Redesigning a minibinder against a Morganella Sel1 repeat protein

Our target is a Sel1 repeat family protein from Morganella.

Target sequence: MQNIELLNIKAIQGETNAQFLLGTLYLTGRYGVKKDIEKGKYYLRIAAGKGDSDAKRFLALQYYNEKDYIEFLTLFYEYCRDIIEQSAE

Starting binder: MLSEEEEEELAERLKELFEGEKFDEYVAVVKERTGSDDSVEEIKRLFRSAKRGFLSALTPKFRRLLR

This is the structural model for those sequences.
């Protein structure tokens, strides 16, 4: 990863792709990022709230790993609706 | 990030959840939480139709974003 500091700045500025990527890095603890599940979920919730479908998938996966099936299926439903609405043109 | 083995395990566990005794109860809670007009049966069909796309896209996009 070339610059975690730049990624963090972009995420704070509200760039959705940066929020998604930073969230996944906090969930995994890769590329010199200290693993922090709550920070990962925080940023993924922000990106998911903006309609980022991959953020919804990764956040849902985290809930599934925690055995929080209601939270998982809630996000899975929202992901499914997003896909249908995107293809209903 | 999911390896191929982890994706296969996730697919099997997802199948267990969808076939489990509590699935209808979970879907009813999801319907209530989201305020959906879809019936429980419609939501279940939606999950089944979207499962393939949900699973198949988890790994490749993450790798691309990390480059």
């Amino acid at each position: 990863m070339q610059n975690i500091e730049l990624l963090n700045i972009k995420a704070i500025q509200g760039e959705t792709n940066a929020q998604f990527l930073l969230g996944t890095l906090y969930l995994t603890g890769r590329y010199g990022v200290k693993k922090d599940i709550e920070k990962g979920k925080y940023y993924l919730r922000i990106a998911a709230g903006k309609g980022d479908s991959d953020a919804k998938r990764f956040l849902a996966l985290q809930y599934y790993n925690e055995k929080d099936y209601i939270e998982f299926l809630t996000l899975f439903y929202e992901y499914c609706r997003d896909i249908i609405e995107q293809s209903a043109e | 990030m999911l390896s191929e083995e982890e994706e296969e395990e996730l697919a099997e566990r997802l199948k267990e959840l969808f076939e489990g005794e509590k699935f209808d109860e979970y879907v009813a809670v999801v319907k209530e939480r989201t305020g959906s007009d879809d019936s429980v049966e419609e939501i279940k069909r939606l999950f089944r139709s979207a499962k393939r796309g949900f699973l198949s896209a988890l790994t490749p996009k993450f790798r691309r974003l990390l480059r």

Every structure here is predicted, and every binding outcome is inferred from those predictions, not measured.

We begin with glutamine in place of the binder's Leu58, a loop residue against target Arg57, and phenylalanine in place of Leu65, which meets target Phe20 from helix 4. The prediction suggests better binding. Gln58 only grazes the target, but Phe65 reaches target Leu7, Leu21, Leu25 and Tyr31, a hydrophobic patch that plausibly suits a broad ring. Both substitutions enter the template, our best design so far, which changes only when another beats it.

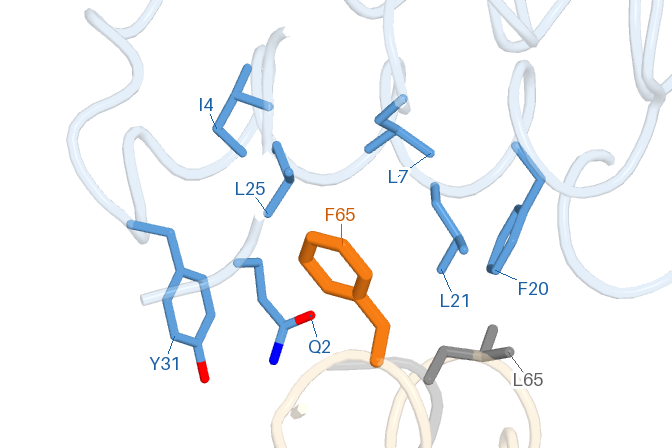
Phenylalanine in place of Leu65 near target Leu7, Leu21, Leu25 and Tyr31, with the old side chain gray, the new orange and the target blue. Dashes in these pictures mark polar contacts in a single prediction; the text follows the consensus of the predictions, so the two can differ.

Next comes leucine in place of Phe23, which touches target Leu73 from helix 2, and glutamate in place of Leu55, whose helix 3 position makes a backbone hydrogen bond with target Arg57. The predicted outcome is a steep decline, with no reliable placement of the binder. Either the lost ring or the added charge could be responsible.

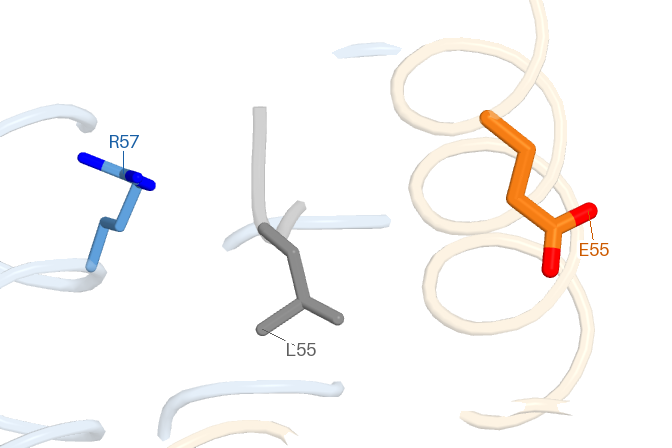
Glutamate in place of Leu55, overlaid beside target Arg57.

Now take alanine in place of Val29, on target Ile70; isoleucine in place of Leu46, on target Tyr77, Cys80 and Ile84; asparagine in place of Ala50, on target Phe76; and phenylalanine in place of Lys61, salt-bridged to target Asp52 and Asp54. The combination seems favorable to predicted binding. Phe61 settles against target Phe20, Leu21 and Thr24, while the binder's Arg64 picks up target Asn17 and Asp54. Helix 4 may thus gain hydrophobic packing while retaining a charge pair, though no substitution is tested alone. All four join the template.

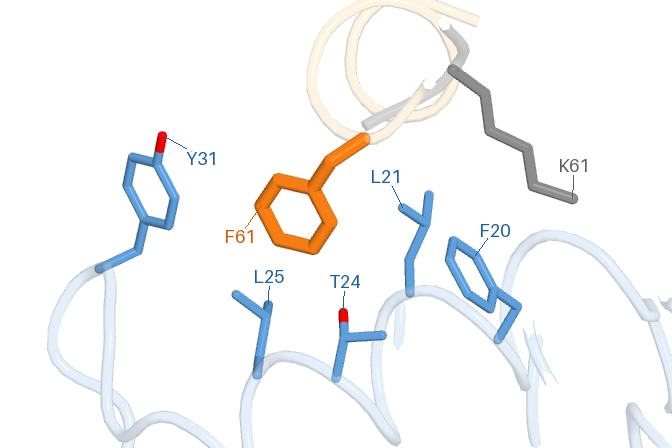
Phenylalanine in place of Lys61 near target Phe20, Leu21 and Thr24, with the old binder overlaid.

We then put alanine in place of both Arg13, on target Tyr64, and Arg33, paired with target Glu71, along with tyrosine in place of Phe23 and isoleucine in place of Phe47, both on target Leu73. Predicted affinity falls sharply, and no dependable complex emerges. Removing a salt bridge while disturbing hydrophobic packing may be too much.

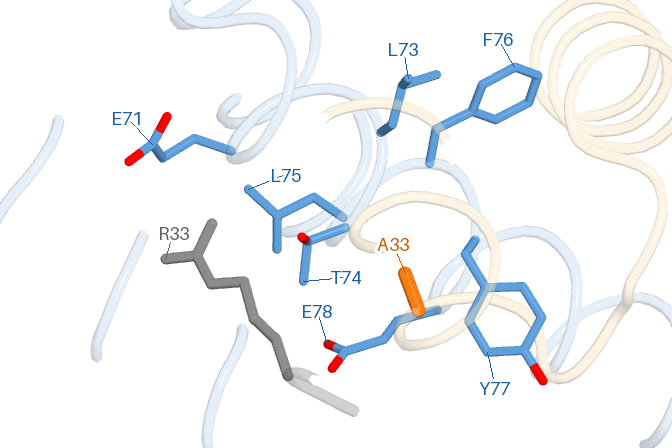
Alanine in place of Arg33, overlaid near target Glu71 and Thr74.

Consider methionine in place of Arg33, which touches target Ile70 as well as Glu71, and proline in place of Ala57, in the loop against target Arg57. The computed verdict is much worse binding, with the pose uncertain. Methionine cannot keep the salt bridge, and proline may distort the loop.

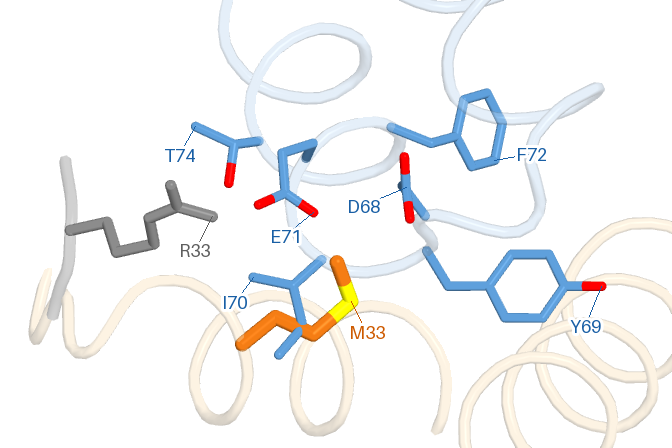
Methionine in place of Arg33, overlaid near target Ile70 and Glu71.

Another design has lysine in place of Arg13, on target Tyr64; leucine in place of Ile46, on target Cys80 and Ile84; and leucine in place of Phe47, on target Leu73, Phe76 and Tyr77. It is expected to associate less readily than the template. Leu46 trades target Cys80 for Tyr77, Lys13 scarcely reaches target Tyr64, and Leu47 loses target Leu73. Thinner packing is a likely cause.

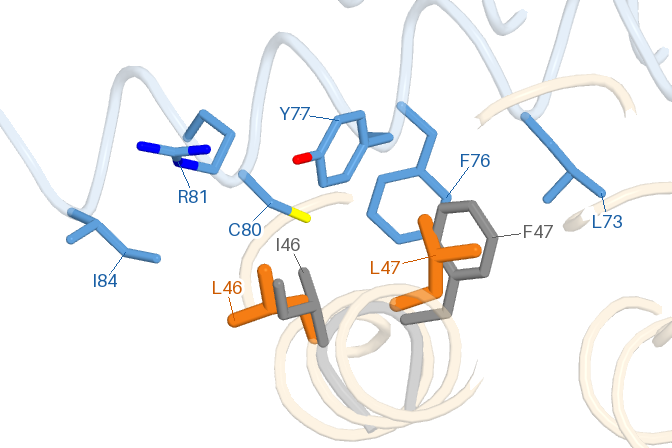
Leucines in place of Ile46 and Phe47 near target Leu73, Phe76, Tyr77 and Ile84.

In helix 3 we try phenylalanine in place of Ile43, on target Tyr77; tryptophan in place of Ile46, on target Cys80 and Ile84; and glutamate in place of Leu55, at target Arg57. With them comes histidine in place of Arg64, which bridges target Asp52 and Asp54. Modelling suggests far poorer binding and gives no trustworthy pose. Crowding and lost charge pairing are both plausible.

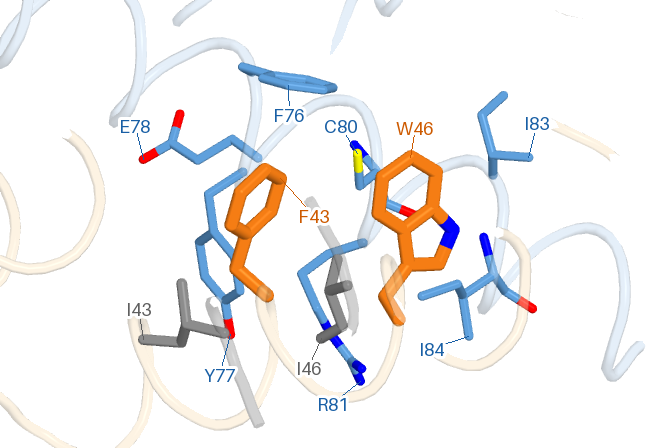
Tryptophan in place of Ile46 and phenylalanine in place of Ile43, overlaid near target Tyr77, Cys80 and Ile84.

Helix 2 now receives tryptophan in place of Tyr26 and leucine in place of Ala29, both on target Ile70, and threonine in place of Val30, on target Leu73, Thr74 and Tyr77. We add tyrosine in place of Phe61, on target Phe20, Leu21 and Thr24. The result is a large predicted decline. The binder shifts, Thr30 keeps only target Tyr77, and Tyr61 moves to target Phe58. Perhaps the new hydroxyls sit poorly in hydrophobic sites, or the added bulk displaces the helix.

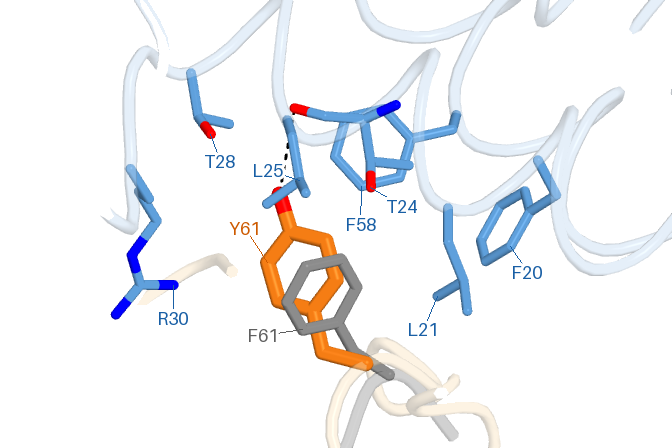
Tyrosine in place of Phe61 with target Phe20, Leu21, Thr24 and Phe58.

Next we have tryptophan in place of Leu17 and histidine in place of Val30, both on target Leu73; histidine in place of Arg64, at the target's aspartates; and valine in place of Phe54, nestled among target Leu61, Phe72, Phe76 and Tyr79. This appears strongly unfavorable in the model, which cannot settle on a pose. Among several possible causes, valine is probably too small for that aromatic pocket.

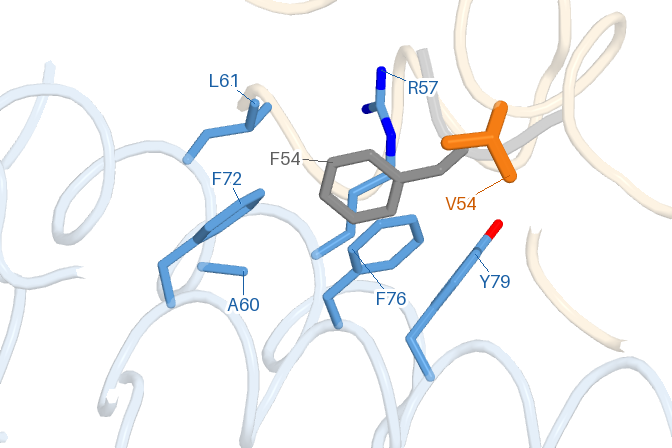
Valine in place of Phe54, overlaid among target Phe72, Phe76 and Tyr79.

Around target Leu73 we put histidine in place of Phe23, alanine in place of Val30 and leucine in place of Phe47, adding lysine in place of Arg64 at the target's aspartates. Computed affinity drops steeply, leaving the placement unclear. Lysine keeps the charge, so eroded hydrophobic packing is a reasonable suspect, though arginine's shape may matter too.

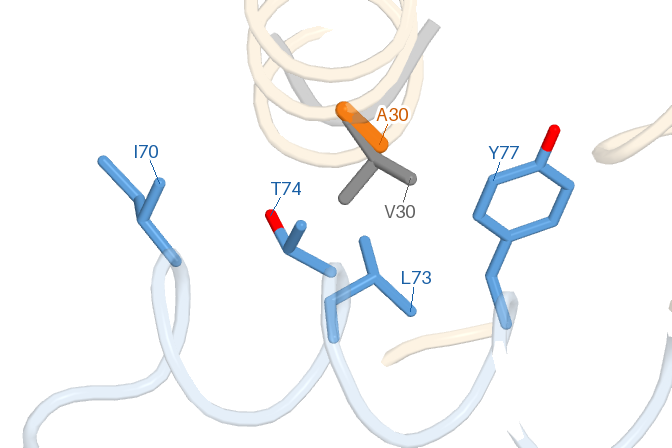
Alanine in place of Val30 with target Leu73, Thr74 and Tyr77.

What about phenylalanine in place of Tyr26, on target Tyr69, Ile70 and Leu73, with glutamate in place of Arg64, at target Asp52 and Asp54? The predicted verdict is much worse, with no convincing complex. The first substitution removes only a hydroxyl, so repulsion between acids seems the likelier explanation.

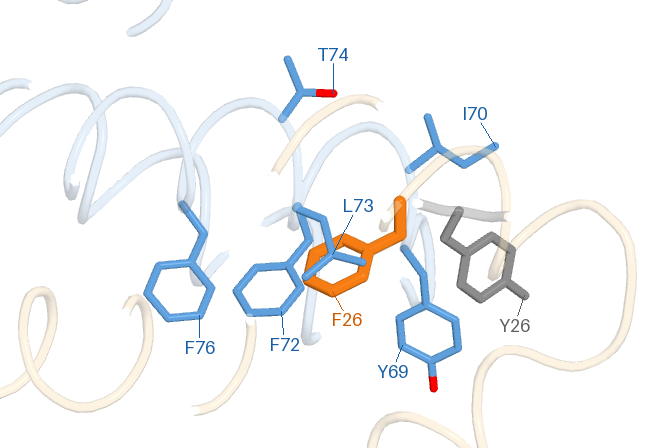
Phenylalanine in place of Tyr26, overlaid near target Tyr69, Ile70 and Leu73.

Now we pair phenylalanine in place of Leu14, which meets target Tyr64 and Phe72 from helix 1, with aspartate in place of that same salt-bridging Arg64. This design is predicted to bind less readily than the template. Phe14 adds target Leu61, while Asp64 pairs with target Arg30. Those gains apparently fail to replace arginine's bonds to target Asn17, Asp52 and Asp54.

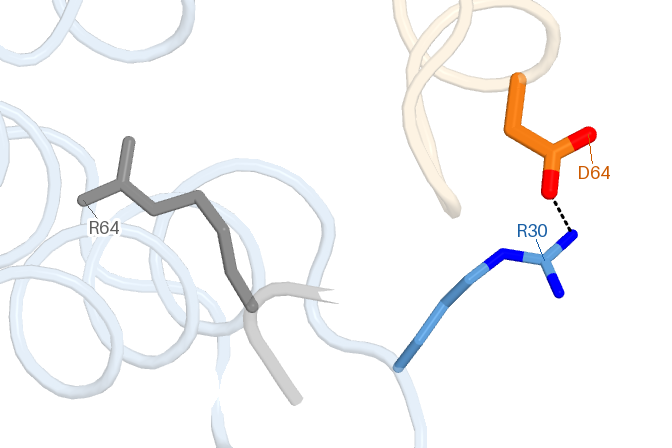
Aspartate in place of Arg64 beside target Arg30, with the old binder overlaid.

We next put histidine in place of both Arg33 and Arg64, partners of the target's acids; valine in place of Ile46, on target Cys80 and Ile84; and glutamate in place of Lys51, which brushes target Phe76. The calculation suggests much poorer binding, without a reliable pose. Losing so much positive charge probably contributes.

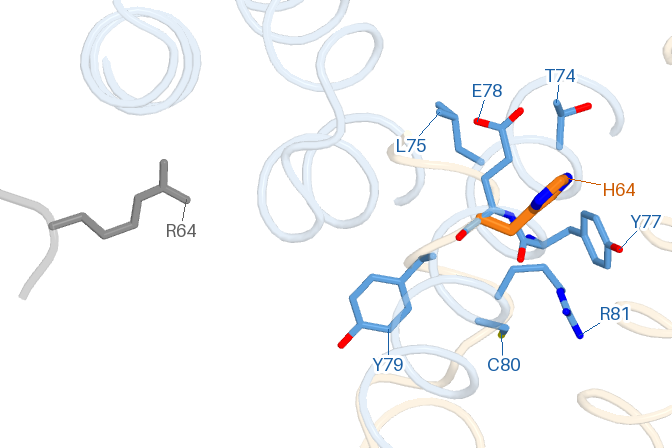
Histidine in place of Arg64, overlaid on the template's pose, with target Tyr77, Glu78 and Arg81 drawn.

Take glycine in place of Ala29, on target Ile70; leucine in place of Ile43, on target Tyr77; and tryptophan in place of Phe62, which has no consistent partner. The modelled outcome is a severe decline, and the docking is unresolved. Glycine might loosen helix 2, but the contacts single out no cause.

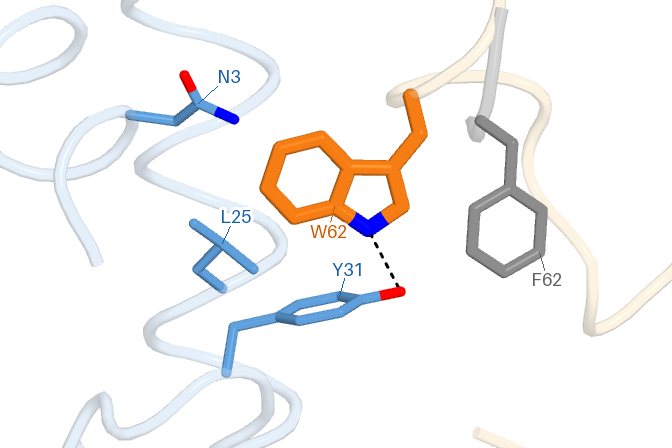
Tryptophan in place of Phe62 with target Asn3, Leu25 and Tyr31.

Then come asparagine in place of Leu2, a loop residue just brushing target Arg57, and proline in place of the unpartnered Phe62. The pair looks unfavorable to predicted binding. Neither new residue holds onto the target, so contacts do not explain this, although proline could disturb helix 4.

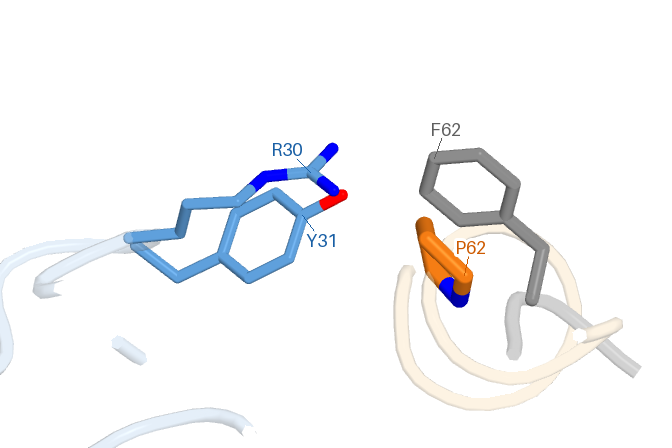
Proline in place of Phe62 with target Arg30 and Tyr31.

We turn to phenylalanine in place of Arg13, on target Tyr64; alanine in place of Tyr26, on target Tyr69, Ile70 and Leu73; and glutamate in place of Asp37, a loop residue without lasting contacts. Predicted affinity rises. Phe13 lies against target Tyr64 and Tyr69, Ala26 makes only glancing contact, and Glu37 stays free. Nearby, binder Leu10 gains target Phe72 and binder Leu14 gains target Phe76. The new ring may take over some of Tyr26's packing, but the credit cannot be divided. All three enter the template.

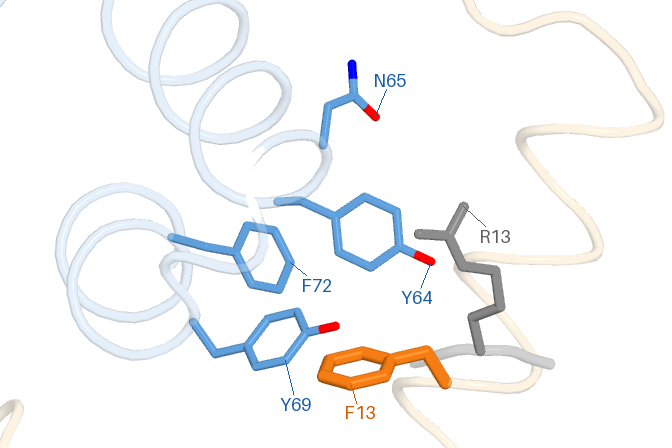
Phenylalanine in place of Arg13 near target Tyr64 and Tyr69.

Now consider leucine in place of Glu9, grazing target Tyr64; arginine in place of Asn50, on target Cys80; and proline in place of Ala57, on target Arg57. The computed verdict is far worse binding, with no secure placement. Arginine may crowd its site, and this proline also appeared in an earlier steep decline, though never alone.

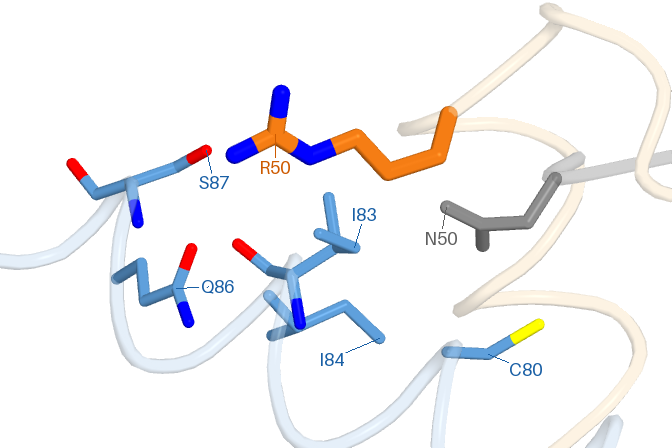
Arginine in place of Asn50, overlaid near target Cys80, Ile83 and Ile84.

The best design therefore carries Phe13, Ala26, Ala29, Glu37, Ile46, Asn50, Gln58, Phe61 and Phe65. Its interface is confidently modelled, and it is predicted to bind far better than the starting binder.

Final binder: MLSEEEEEELAEFLKELFEGEKFDEAVAAVKERTGSEDSVEEIKRIFRSNKRGFLSAQTPFFRRFLR

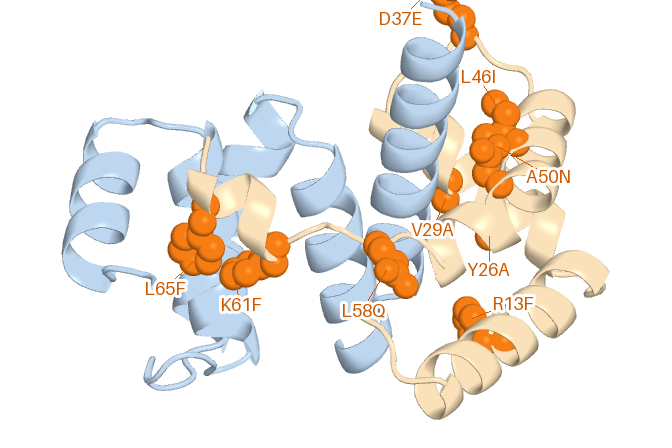
The final complex, with the target pale blue, the binder pale orange and side chains that differ from the start as orange spheres.

So what does this target want? The predictions favor a broad hydrophobic face. At its center, binder Phe54 fills the pocket by target Phe72, Phe76 and Tyr79, while binder Val30, Ile43, Ile46 and Phe47 cover the target helix from Leu73 to Ile84. On the flanks they favor phenylalanines: binder position 13 against target Tyr64 and Tyr69, and binder positions 61 and 65 around target Leu21.

They also favor keeping the polar anchors: binder Arg64 at target Asn17, Asp52 and Asp54, and binder Arg33 near target Glu71 and Thr74. Binder Asp38 pairs with target Arg81, though it was never varied. Binder positions 26 and 29 can be as small as alanine. Because substitutions always came in groups, the cautions are inferences, but the predictions favor avoiding the loss of either anchoring arginine, smaller side chains at binder positions 47 and 54, polar ones at 23 and 30, glutamate at 55, and proline at 57 or 62.